# Editing a nanobody against an HTH lysR-type domain-containing protein

The target is the HTH lysR-type domain-containing protein from Limosilactobacillus reuteri.

Target sequence: MKEVTKMNLSQLKYFTEVVKTMNMTKAATKLHVAQPSISRSIRELENELGVSLFIRQGKKLILTAQGNYFLR

Starting nanobody, the first reference: QVQLQESGGGLVQPGGSLRLSCAASGFTIEAYVAGWFRQAPGKEREFVAASNSLLDRTNYADSVKGRFTISTDNAKNTVYLQMNSLNSGDTAVYYCAAKKFFARGIRSPAAYIYWGQGTQVTVSS

In silico complex, binder last:
């Protein structure tokens, strides 16, 4: 029960840091984790939600329509 | 057992201030969007303020913007509403509520799954 709550909070912290920076590497640095850990956490969150939250458009990371939907 | 418990309501003169508190137990408020709603007699429950502490974002009803401040102390698992420059239109029962992070409708009561019992705020004319 407590472990599930901590896992969900960690996923949310990773997701929200990427939202604030719109940069996987910068978020990883700020959170003091390896960038692959952030990517994996976001992928797991996307699998749980059944949608993509981010996409690459050219050189930029952007929120999908579904990602923006959850932030409103 | 999930619980939200409001406190700090009371009688205050116009122009006065009150600070409401909402203690959460049985869940971690930081993982939720915290909200305040209010309901005057005979009216629908209306949105007052919400805080997404992970995103550092707040949202206020137009009628309270600049006068009310929502904040969260995650270490105490507690949400606050500082109410300044109160007027008679602010008289209502104030409810604390929590919405799942990914549920849509930050201003909609239907999006909030946990609710407190309410605390009465009365602004005397």
């Amino acid at each position: 029960m407590k472990e599930v709550t901590k896992m969900n909070l960690s996923q949310l912290k990773y997701f929200t840091e990427v939202v604030k920076t719109m940069n996987m590497t910068k978020a990883a640095t700020k959170l003091h984790v390896a960038q692959p850990s952030i990517s994996r956490s976001i992928r797991e969150l996307e699998n749980e939600l059944g949608v993509s939250l981010f996409i690459r458009q050219g050189k930029k990371l952007i929120l999908t329509a579904q990602g923006n939907y959850f932030l409103r | 057992q999930v619980q939200l418990q409001e406190s700090g309501g009371g009688l205050v003169q116009p122009g006065g201030s009150l600070r409401l508190s909402c203690a959460a137990s049985g869940f971690t408020i930081e993982a939720y969007v915290a909200g305040w709603f209010r309901q005057a007699p005979g009216k629908e429950r209306e949105f007052v303020a919400a805080s997404n502490s992970l995103l550092d974002r707040t949202n206020y009803a137009d009628s309270v913007k600049g006068r009310f401040t929502i904040s969260t102390d995650n270490a105490k698992n507690t949400v606050y509403l500082q109410m300044n420059s109160l007027n008679s239109g602010d008289t209502a029962v104030y409810y604390c509520a929590a919405k799942k992070f990914f549920a849509r409708g930050i201003r909609s009561p239907a999006a909030y799954i946990y609710w407190g019992q309410g605390t009465q705020v009365t602004v005397s004319s």

Every structure and every binding outcome below is a computed estimate, not a measurement, and would need experiments to confirm it.

## Gly105Asp

Compare the Gly105Asp candidate with the reference: which is predicted to bind the target more tightly? Gly105 sits in CDR3 of the binder and makes no lasting contact with the target.

Result: Neither; the two are predicted to be about equivalent. Asp105 makes no lasting contact either, which probably explains the flat outcome. The reference stays as it was, with Gly105.

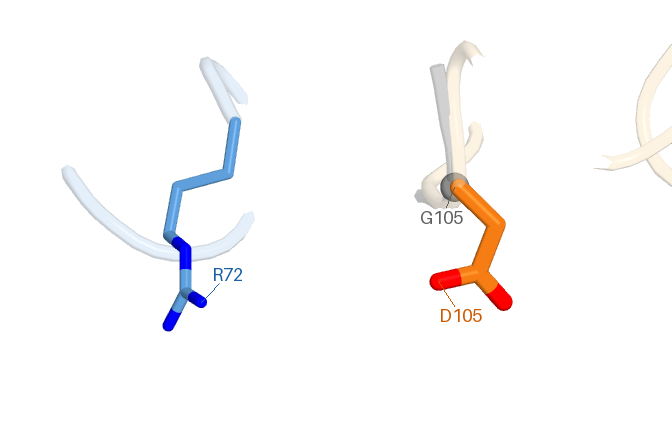
Gly105Asp near the target's Arg72, with the old side chain in gray, the new one in orange and target residues in blue. The close-ups each come from a single predicted structure, whose polar contacts are dashed; the text follows the consensus of the predictions, so the two can differ.

## Ala103Ser and Arg104Pro

Would you regret ordering a candidate with both Ala103Ser and Arg104Pro, binding-wise? Both positions are in CDR3. Ala103 has no lasting contact, while Arg104 lies against the target's Tyr69 with its positive charge close to another, the target's Arg72.

Result: No; binding is predicted to improve. Pro104 keeps the contact with Tyr69, residue 103 now forms a backbone-to-backbone hydrogen bond with Phe70, and the binder's Phe102 also reaches Leu53. Removing a positive charge from beside Arg72 may help, but the edits came together, so neither can take the credit. Both carry forward into the new reference.

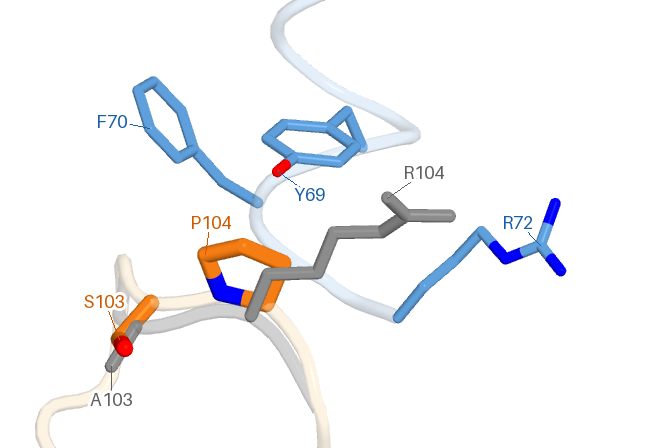
Arg104Pro and Ala103Ser beside the target's Tyr69, Phe70 and Arg72.

## Leu55Gln and Ile106Tyr

Can you tell whether Leu55Gln plus Ile106Tyr improves or worsens binding? In CDR2, Leu55 rests on the target's Thr16, Val19 and Leu71. In CDR3, Ile106 touches Arg72 and shares a backbone-to-backbone hydrogen bond with it.

Result: It worsens it, by a large predicted margin. The model no longer settles on a reliable placement for the binder, so there are no new contacts to read. Polar Gln is probably a poor replacement for Leu beside Val19 and Leu71, though Ile106Tyr could be equally to blame. Neither edit is kept.

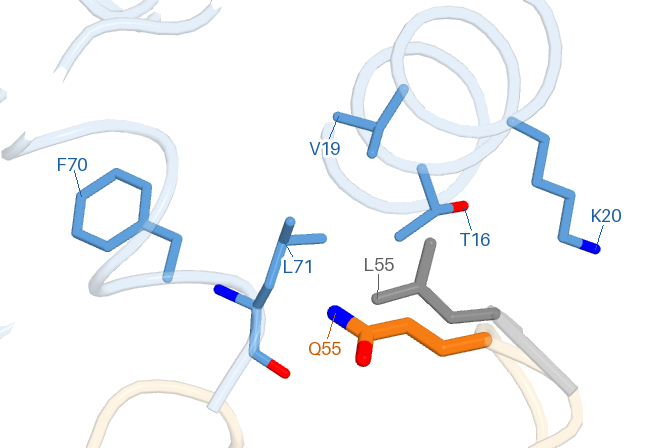
Leu55Gln, with the target's Thr16, Val19, Lys20, Phe70 and Leu71.

## Glu30Asp and Leu54Ile

If you tried Glu30Asp and Leu54Ile together, what would you anticipate? Glu30, in CDR1, sits against the target's Leu9. Leu54, in CDR2, covers Leu9, Leu12, Lys13 and Thr16, and its backbone hydrogen-bonds to Lys20.

Result: A steep predicted decline. Again the binder has no trustworthy placement. Both swaps are chemically mild, one shortening an acid and the other reshaping a nonpolar side chain, so the fit here may be exacting. Which edit does the harm is unclear, and the reference keeps Glu30 and Leu54.

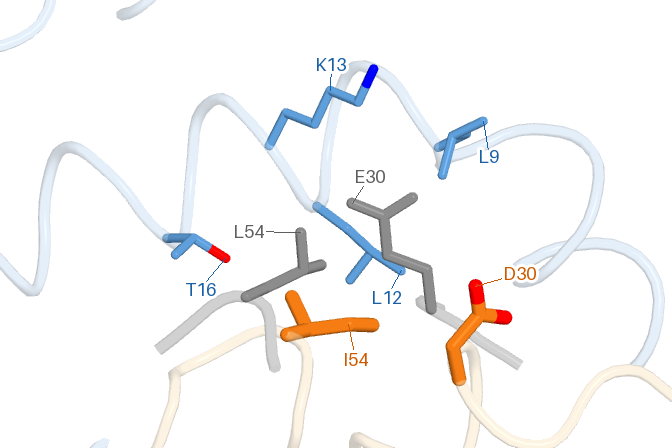
Leu54Ile and Glu30Asp, with the target's Leu9, Leu12, Lys13 and Thr16.

## Phe101Trp and Phe102Leu

Do Phe101Trp and Phe102Leu together make this a weaker binder of the target? These CDR3 neighbors both meet nonpolar surface. Phe101 contacts the target's Leu12, Phe15, Thr16 and Leu71; Phe102 reaches Met7, Leu12, Phe15, Leu45, Leu49, Leu53 and Phe70.

Result: Yes, far weaker by prediction, with no dependable binding arrangement. Both replacements are still nonpolar, so greasiness alone seems not to be enough; size and shape probably matter too. The pair cannot be separated here, and both Phe residues stay.

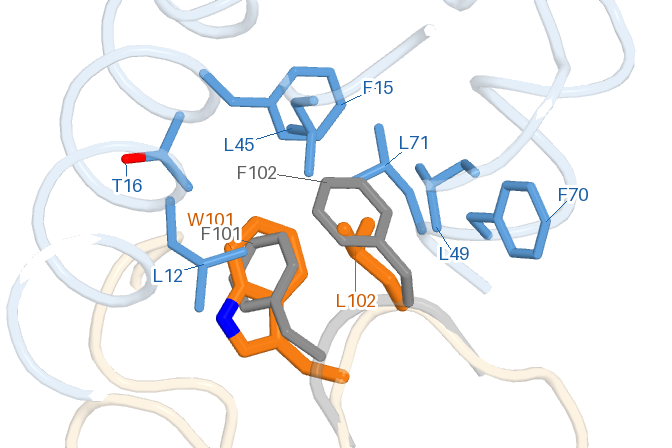
Phe102Leu and Phe101Trp, with the target's Leu12, Phe15, Thr16, Leu45, Leu49, Phe70 and Leu71.

## Pro104Asp

Which is predicted to bind more tightly, the Pro104Asp candidate or the reference? Pro104, which arrived with an earlier edit, lies against the target's Tyr69.

Result: The reference does; the candidate is predicted to be worse. Asp104 still touches Tyr69 and adds a hydrogen bond to it, and the binder's Arg57 gains one to the backbone of Leu71. Against that, Phe102 loses Leu53 and Ile106 loses its side-chain contact with Arg72. The lost nonpolar contact may outweigh the added polar ones. Pro104 stays.

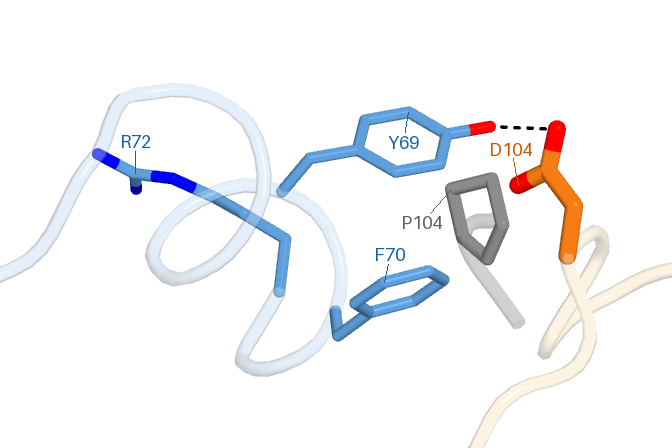
Pro104Asp, with the target's Tyr69, Phe70 and Arg72.

## Leu54Glu

Is Leu54Glu an edit you'd regret ordering? Leu54 still covers the target's Leu9, Leu12, Lys13 and Thr16, with its backbone bonded to Lys20.

Result: Probably; predicted binding gets much worse, and no credible placement emerges. This time the edit stands alone, so the loss belongs to it. A nearby Lys might seem to invite an acid, but Glu would also put a charge against Leu9 and Leu12, which is the likely cost. Leu54 stays.

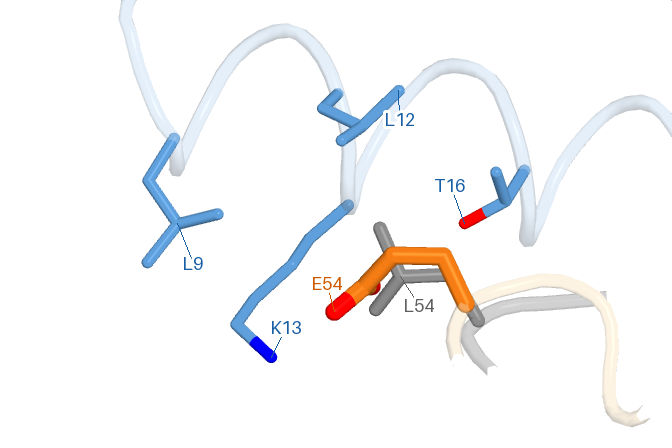
Leu54Glu, with the target's Leu9, Leu12, Lys13 and Thr16.

## Ala31Gly and Phe101Ser

Can you tell whether Ala31Gly with Phe101Ser improves or worsens binding? Ala31, in CDR1, only grazes the target's Leu9 and Leu12. Phe101 fills its usual place against Leu12, Phe15, Thr16 and Leu71.

Result: It worsens it greatly, according to the model, which finds no firm pose. Small, polar Ser cannot replace the nonpolar bulk of Phe, a likely reason for the drop, although Ala31Gly was changed at the same time. Neither edit is adopted.

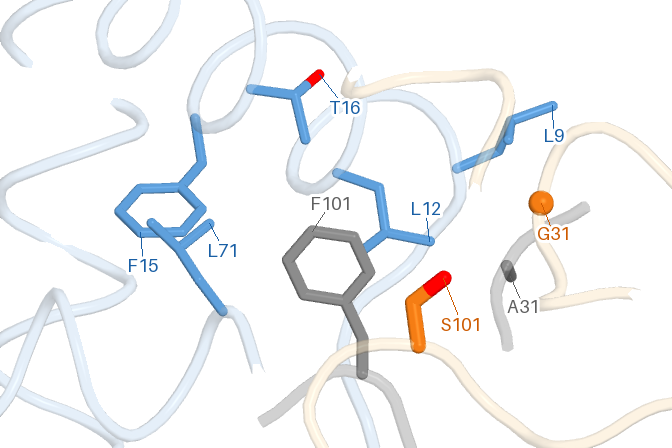
Phe101Ser and Ala31Gly, with the target's Leu9, Leu12, Phe15, Thr16 and Leu71.

## Phe102Ile and Gly105Trp

If you tried Phe102Ile and Gly105Trp in the binder, what outcome would you expect? Phe102 has the broad nonpolar contact described earlier, from Met7 to Phe70 of the target. Gly105 makes only slight contact with Arg72.

Result: A large predicted decline, again without a clear binding pose. Ile lacks the aromatic ring of Phe, which may matter among these target residues, but the bulky Trp at 105 is another possible culprit. The reference is unchanged.

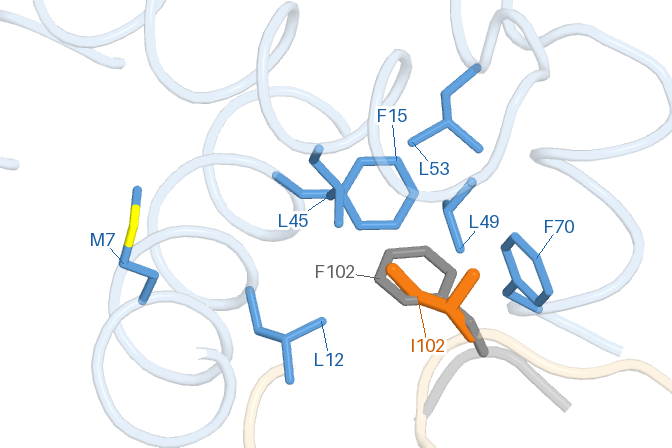
Phe102Ile, with the target's Met7, Leu12, Phe15, Leu45, Leu49, Leu53 and Phe70.

## Glu30Tyr

Does Glu30Tyr make this a weaker binder of the target? Glu30 lies against Leu9 on the target, near the positively charged Lys13.

Result: Yes, weaker by prediction, though the binder keeps its place. Tyr30 still contacts Leu9, but the neighboring Leu54 of the binder loses its contact with Lys13. The larger side chain may disturb that neighbor. Glu30 stays.

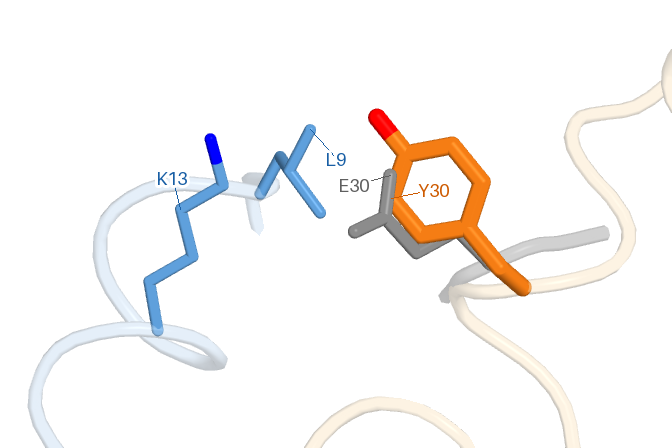
Glu30Tyr, with the target's Leu9 and Lys13.

## Phe101Leu

Compare the Phe101Leu candidate with the reference: which is predicted to bind more tightly? Phe101 contacts the target's Leu12, Phe15, Thr16 and Leu71.

Result: The reference, by a wide predicted margin. With Leu101 the model cannot place the binder with any certainty. As a lone edit, this one is informative: Leu is nonpolar but smaller and has no ring, so position 101 appears to need more than a greasy side chain. Phe101 stays.

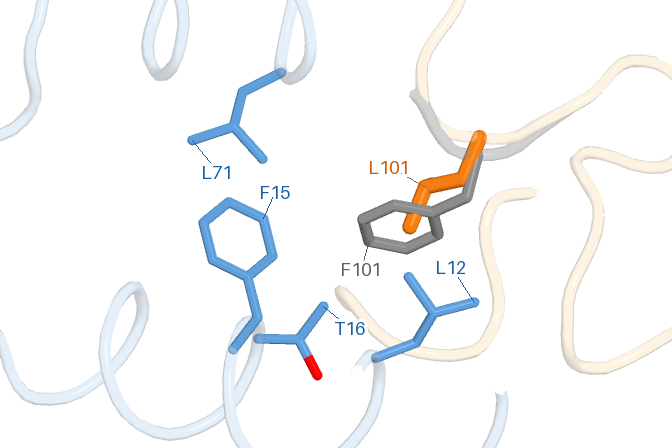
Phe101Leu, with the target's Leu12, Phe15, Thr16 and Leu71.

## Gly105Asp and Ile106Thr

Would you regret ordering Gly105Asp together with Ile106Thr? Gly105 brushes the target's Arg72, while Ile106 touches that same residue and bonds to it backbone to backbone.

Result: No; binding is predicted to improve. Asp105 forms a salt bridge and a backbone-to-backbone hydrogen bond with Arg72. Thr106 keeps the backbone pairing, and its side chain adds a hydrogen bond to Arg72's backbone. Elsewhere, Glu30 gains a salt bridge with Lys13. Opposite charges at 105 and 72 plausibly help, but Gly105Asp alone was neutral in the starting design, so the credit remains shared. Both edits join the reference.

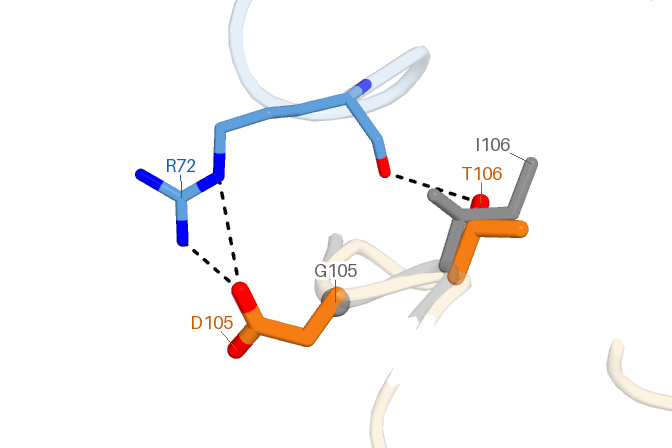
Ile106Thr and Gly105Asp beside the target's Arg72.

## Asp56Glu and Thr106Glu

Do Asp56Glu and Thr106Glu, taken together, improve or worsen binding? Asp56, in CDR2, forms a salt bridge with the target's Lys20. Thr106 holds Arg72 through the backbone and side-chain hydrogen bonds just described.

Result: Neither; the prediction is about level. Glu56 keeps the salt bridge, as its matching negative charge would suggest. Glu106 keeps the backbone pairing and lies against Arg72. Other contacts shift both ways: Arg57 bonds to the backbone of Leu71 and Pro104 meets Phe70, while Phe102 loses Leu53 and Asp105 loses its backbone bond to Arg72. The reference keeps Asp56 and Thr106.

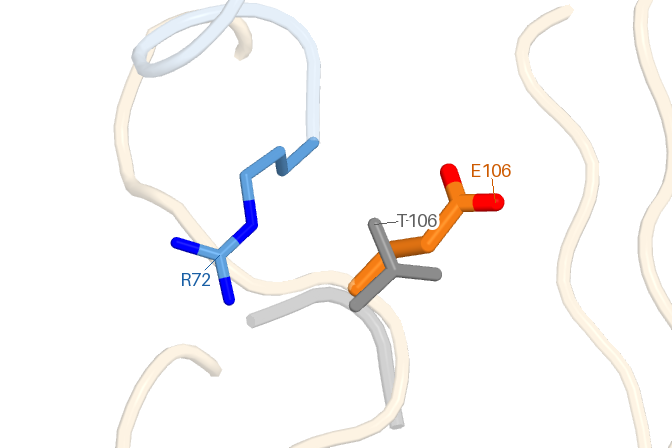
Thr106Glu beside the target's Arg72.

## Leu54Ala and Ser103Val

If you tried Leu54Ala and Ser103Val, what would you anticipate for binding? In the current reference, Leu54 covers Leu12, Lys13 and Thr16 of the target, with its backbone bonded to Lys20. Ser103 makes slight contact with Phe70 and Arg72.

Result: A severe predicted decline. Ala54 retains Leu12, Thr16 and the backbone bond but loses Lys13, and Val103 has no lasting contact. Glu30 loses both Leu9 and its salt bridge with Lys13, while Phe102 trades Leu12 for Val4. Ala's smaller side chain probably leaves the surface less well covered, though Ser103Val may contribute. Neither edit is kept.

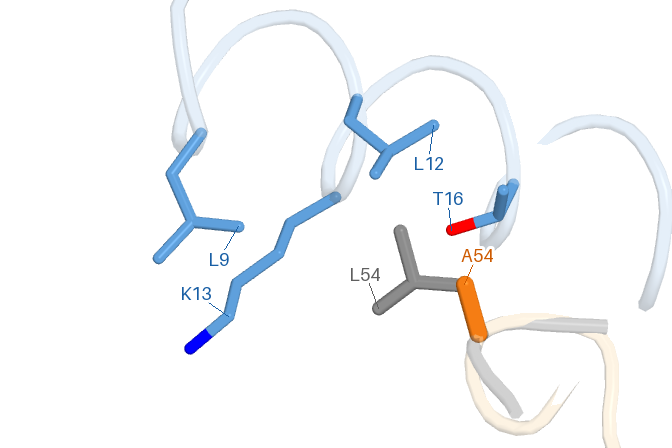
Leu54Ala, with the target's Leu9, Leu12, Lys13 and Thr16.

## Ala31Met

Does Ala31Met make this a weaker binder of the target? Ala31, in CDR1, is small and only skims Leu9 and Leu12.

Result: No, a stronger one by prediction. Met31 makes full contact with Asn8, Leu9 and Leu12. Glu30 loses its salt bridge with Lys13, yet the prediction still favors the change. A longer nonpolar side chain beside two Leu residues is a sensible explanation, and this edit was made alone. Met31 carries forward.

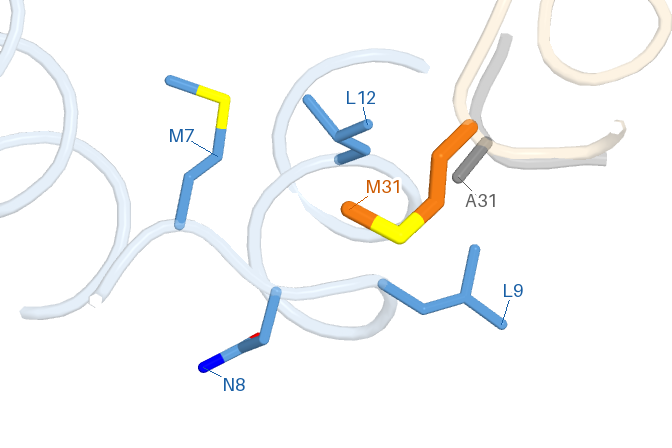
Ala31Met, with the target's Met7, Asn8, Leu9 and Leu12.

## Asp105Tyr

Which is predicted to bind more tightly, the Asp105Tyr candidate or the reference? Asp105 holds the target's Arg72 with a salt bridge and a backbone-to-backbone hydrogen bond.

Result: Neither; they look about equal in the prediction. Tyr105 gives up the salt bridge but keeps the backbone bond, adds hydrogen bonds to Tyr69 and Arg72, and lies against Tyr69. The new contacts may offset the lost charge pairing. The reference keeps Asp105.

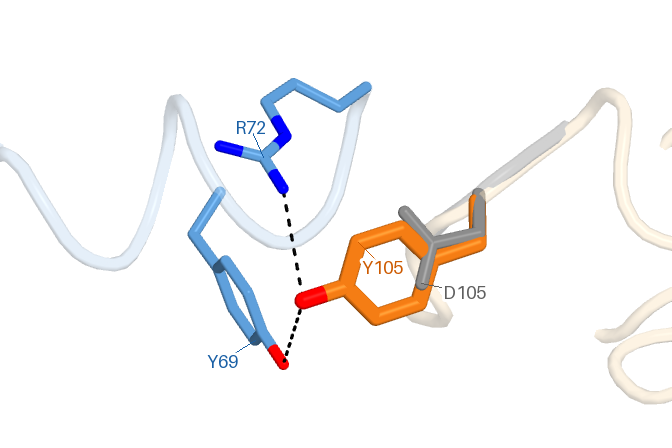
Asp105Tyr, with the target's Tyr69 and Arg72.

## Glu30Phe and Arg57Leu

Is the pair Glu30Phe and Arg57Leu one to regret, binding-wise? Glu30 contacts the target's Leu9. Arg57, in CDR2, makes light contact with Val19 and Leu71.

Result: Probably; the predicted loss is large. Phe30 only skims Leu9, and Leu57 has no lasting contact. Leu54 also loses Leu9 and Lys13, and Asp105 loses its salt bridge with Arg72. Bulk at position 30 may again disturb Leu54, but Arg57Leu clouds the reading. Both original residues stay.

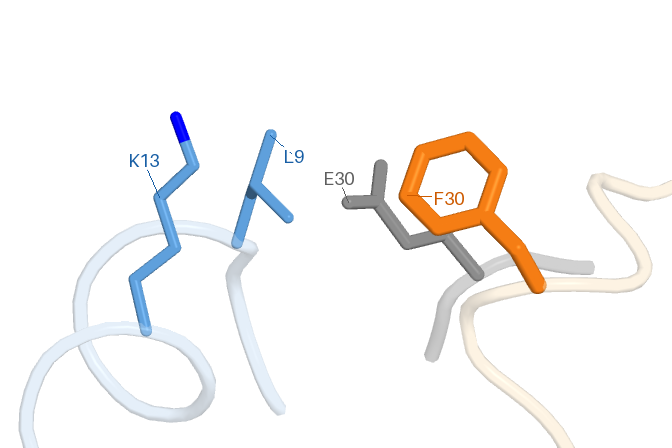
Glu30Phe, with the target's Leu9 and Lys13.

## Phe101Gln

Can you tell whether Phe101Gln improves or worsens binding? Phe101 is still set against Leu12, Phe15, Thr16 and Leu71 on the target.

Result: It worsens it, with a large predicted drop and no reliable placement. Gln is polar and has no ring, so it probably suits this mostly nonpolar surface badly. The edit stands alone, and Phe101 stays.

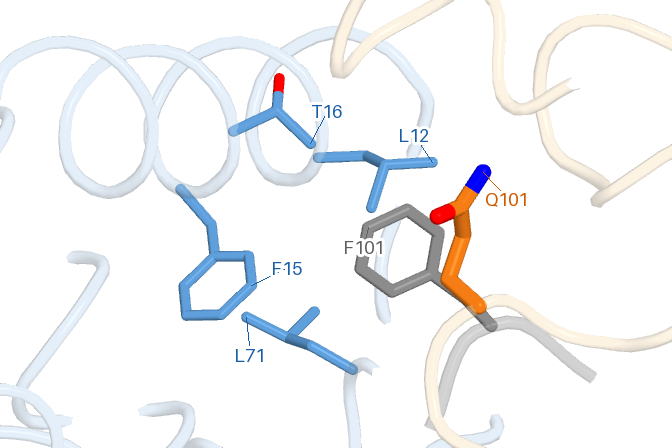
Phe101Gln, with the target's Leu12, Phe15, Thr16 and Leu71.

## Leu54Gly and Thr106Leu

If you tried Leu54Gly with Thr106Leu, what outcome would you anticipate? Leu54 covers Leu9, Leu12, Lys13 and Thr16, with its backbone bonded to Lys20. Thr106 bonds to Arg72 through both backbone and side chain.

Result: A large predicted decline. Gly54 keeps only the backbone bond to Lys20. Leu106 keeps the backbone pairing and touches Arg72, but loses the side-chain hydrogen bond. The binder shifts on the target, and Phe102 loses Leu12 and Leu53. Removing the whole Leu54 side chain is a likely cause, though not an isolated one. The reference stands.

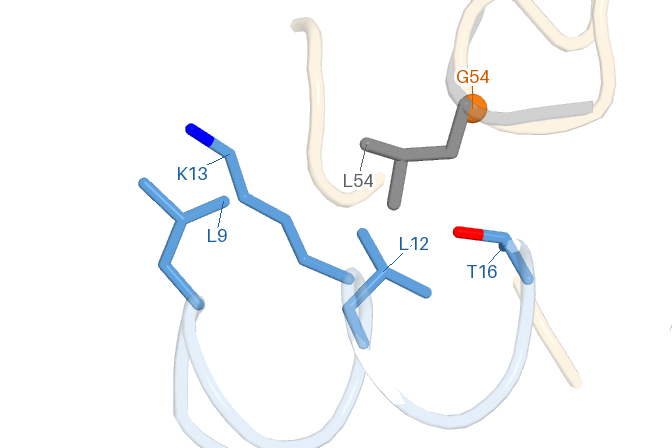
Leu54Gly, with the target's Leu9, Leu12, Lys13 and Thr16.

## The final design

The best design carries Ala31Met, Ala103Ser, Arg104Pro, Gly105Asp and Ile106Thr, and is predicted to bind far better than the starting nanobody.

Final nanobody: QVQLQESGGGLVQPGGSLRLSCAASGFTIEMYVAGWFRQAPGKEREFVAASNSLLDRTNYADSVKGRFTISTDNAKNTVYLQMNSLNSGDTAVYYCAAKKFFSPDTRSPAAYIYWGQGTQVTVSS

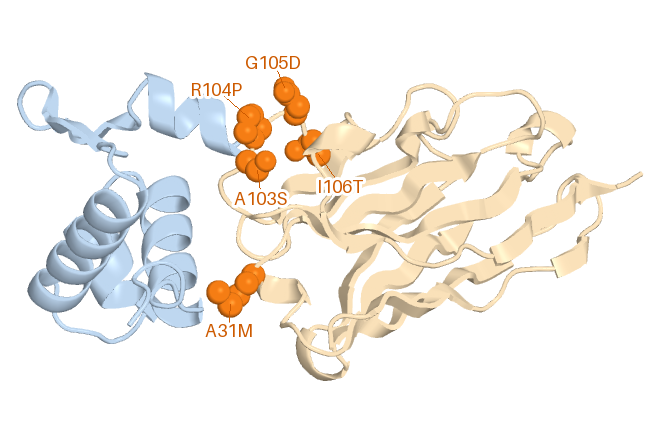
The whole final complex, with the target in pale blue, the binder in pale orange and the side chains that differ from the start as orange spheres.

## What this target wants from a binder

The predictions favor a nonpolar core with charged and polar contacts around it. Phe101 is the clearest requirement: Leu and Gln each fail alone, and Trp and Ser fail in pairs. Phe102 has the widest nonpolar contact, and both Leu and Ile fare badly there, though always alongside another edit. Keep Phe at both.

In CDR2, position 54 favors Leu. Glu fails alone; Ile, Ala and Gly fail in company. Leu55 also looks worth keeping, on the weaker evidence of one paired trial. At 31, a longer nonpolar side chain such as Met is favored over Ala.

At the edges, charge matters more. An acid at 56 pairs with the target's Lys20, and Glu appears to serve as well as Asp. Near Arg72, Asp105 and Thr106 work well as a pair, but Tyr is equally acceptable at 105, and Glu at 106 is tolerated. Pro104 is favored over Asp, and probably over Arg, whose replacement came with Ala103Ser. Glu30 is best left alone, since Tyr is worse there and Asp and Phe fall in paired trials.

The things to avoid are polar, charged or shrunken side chains in the nonpolar core, and bulky aromatics at position 30. A new hydrogen bond is also no guarantee: Pro104Asp gains two and is still predicted to bind less well.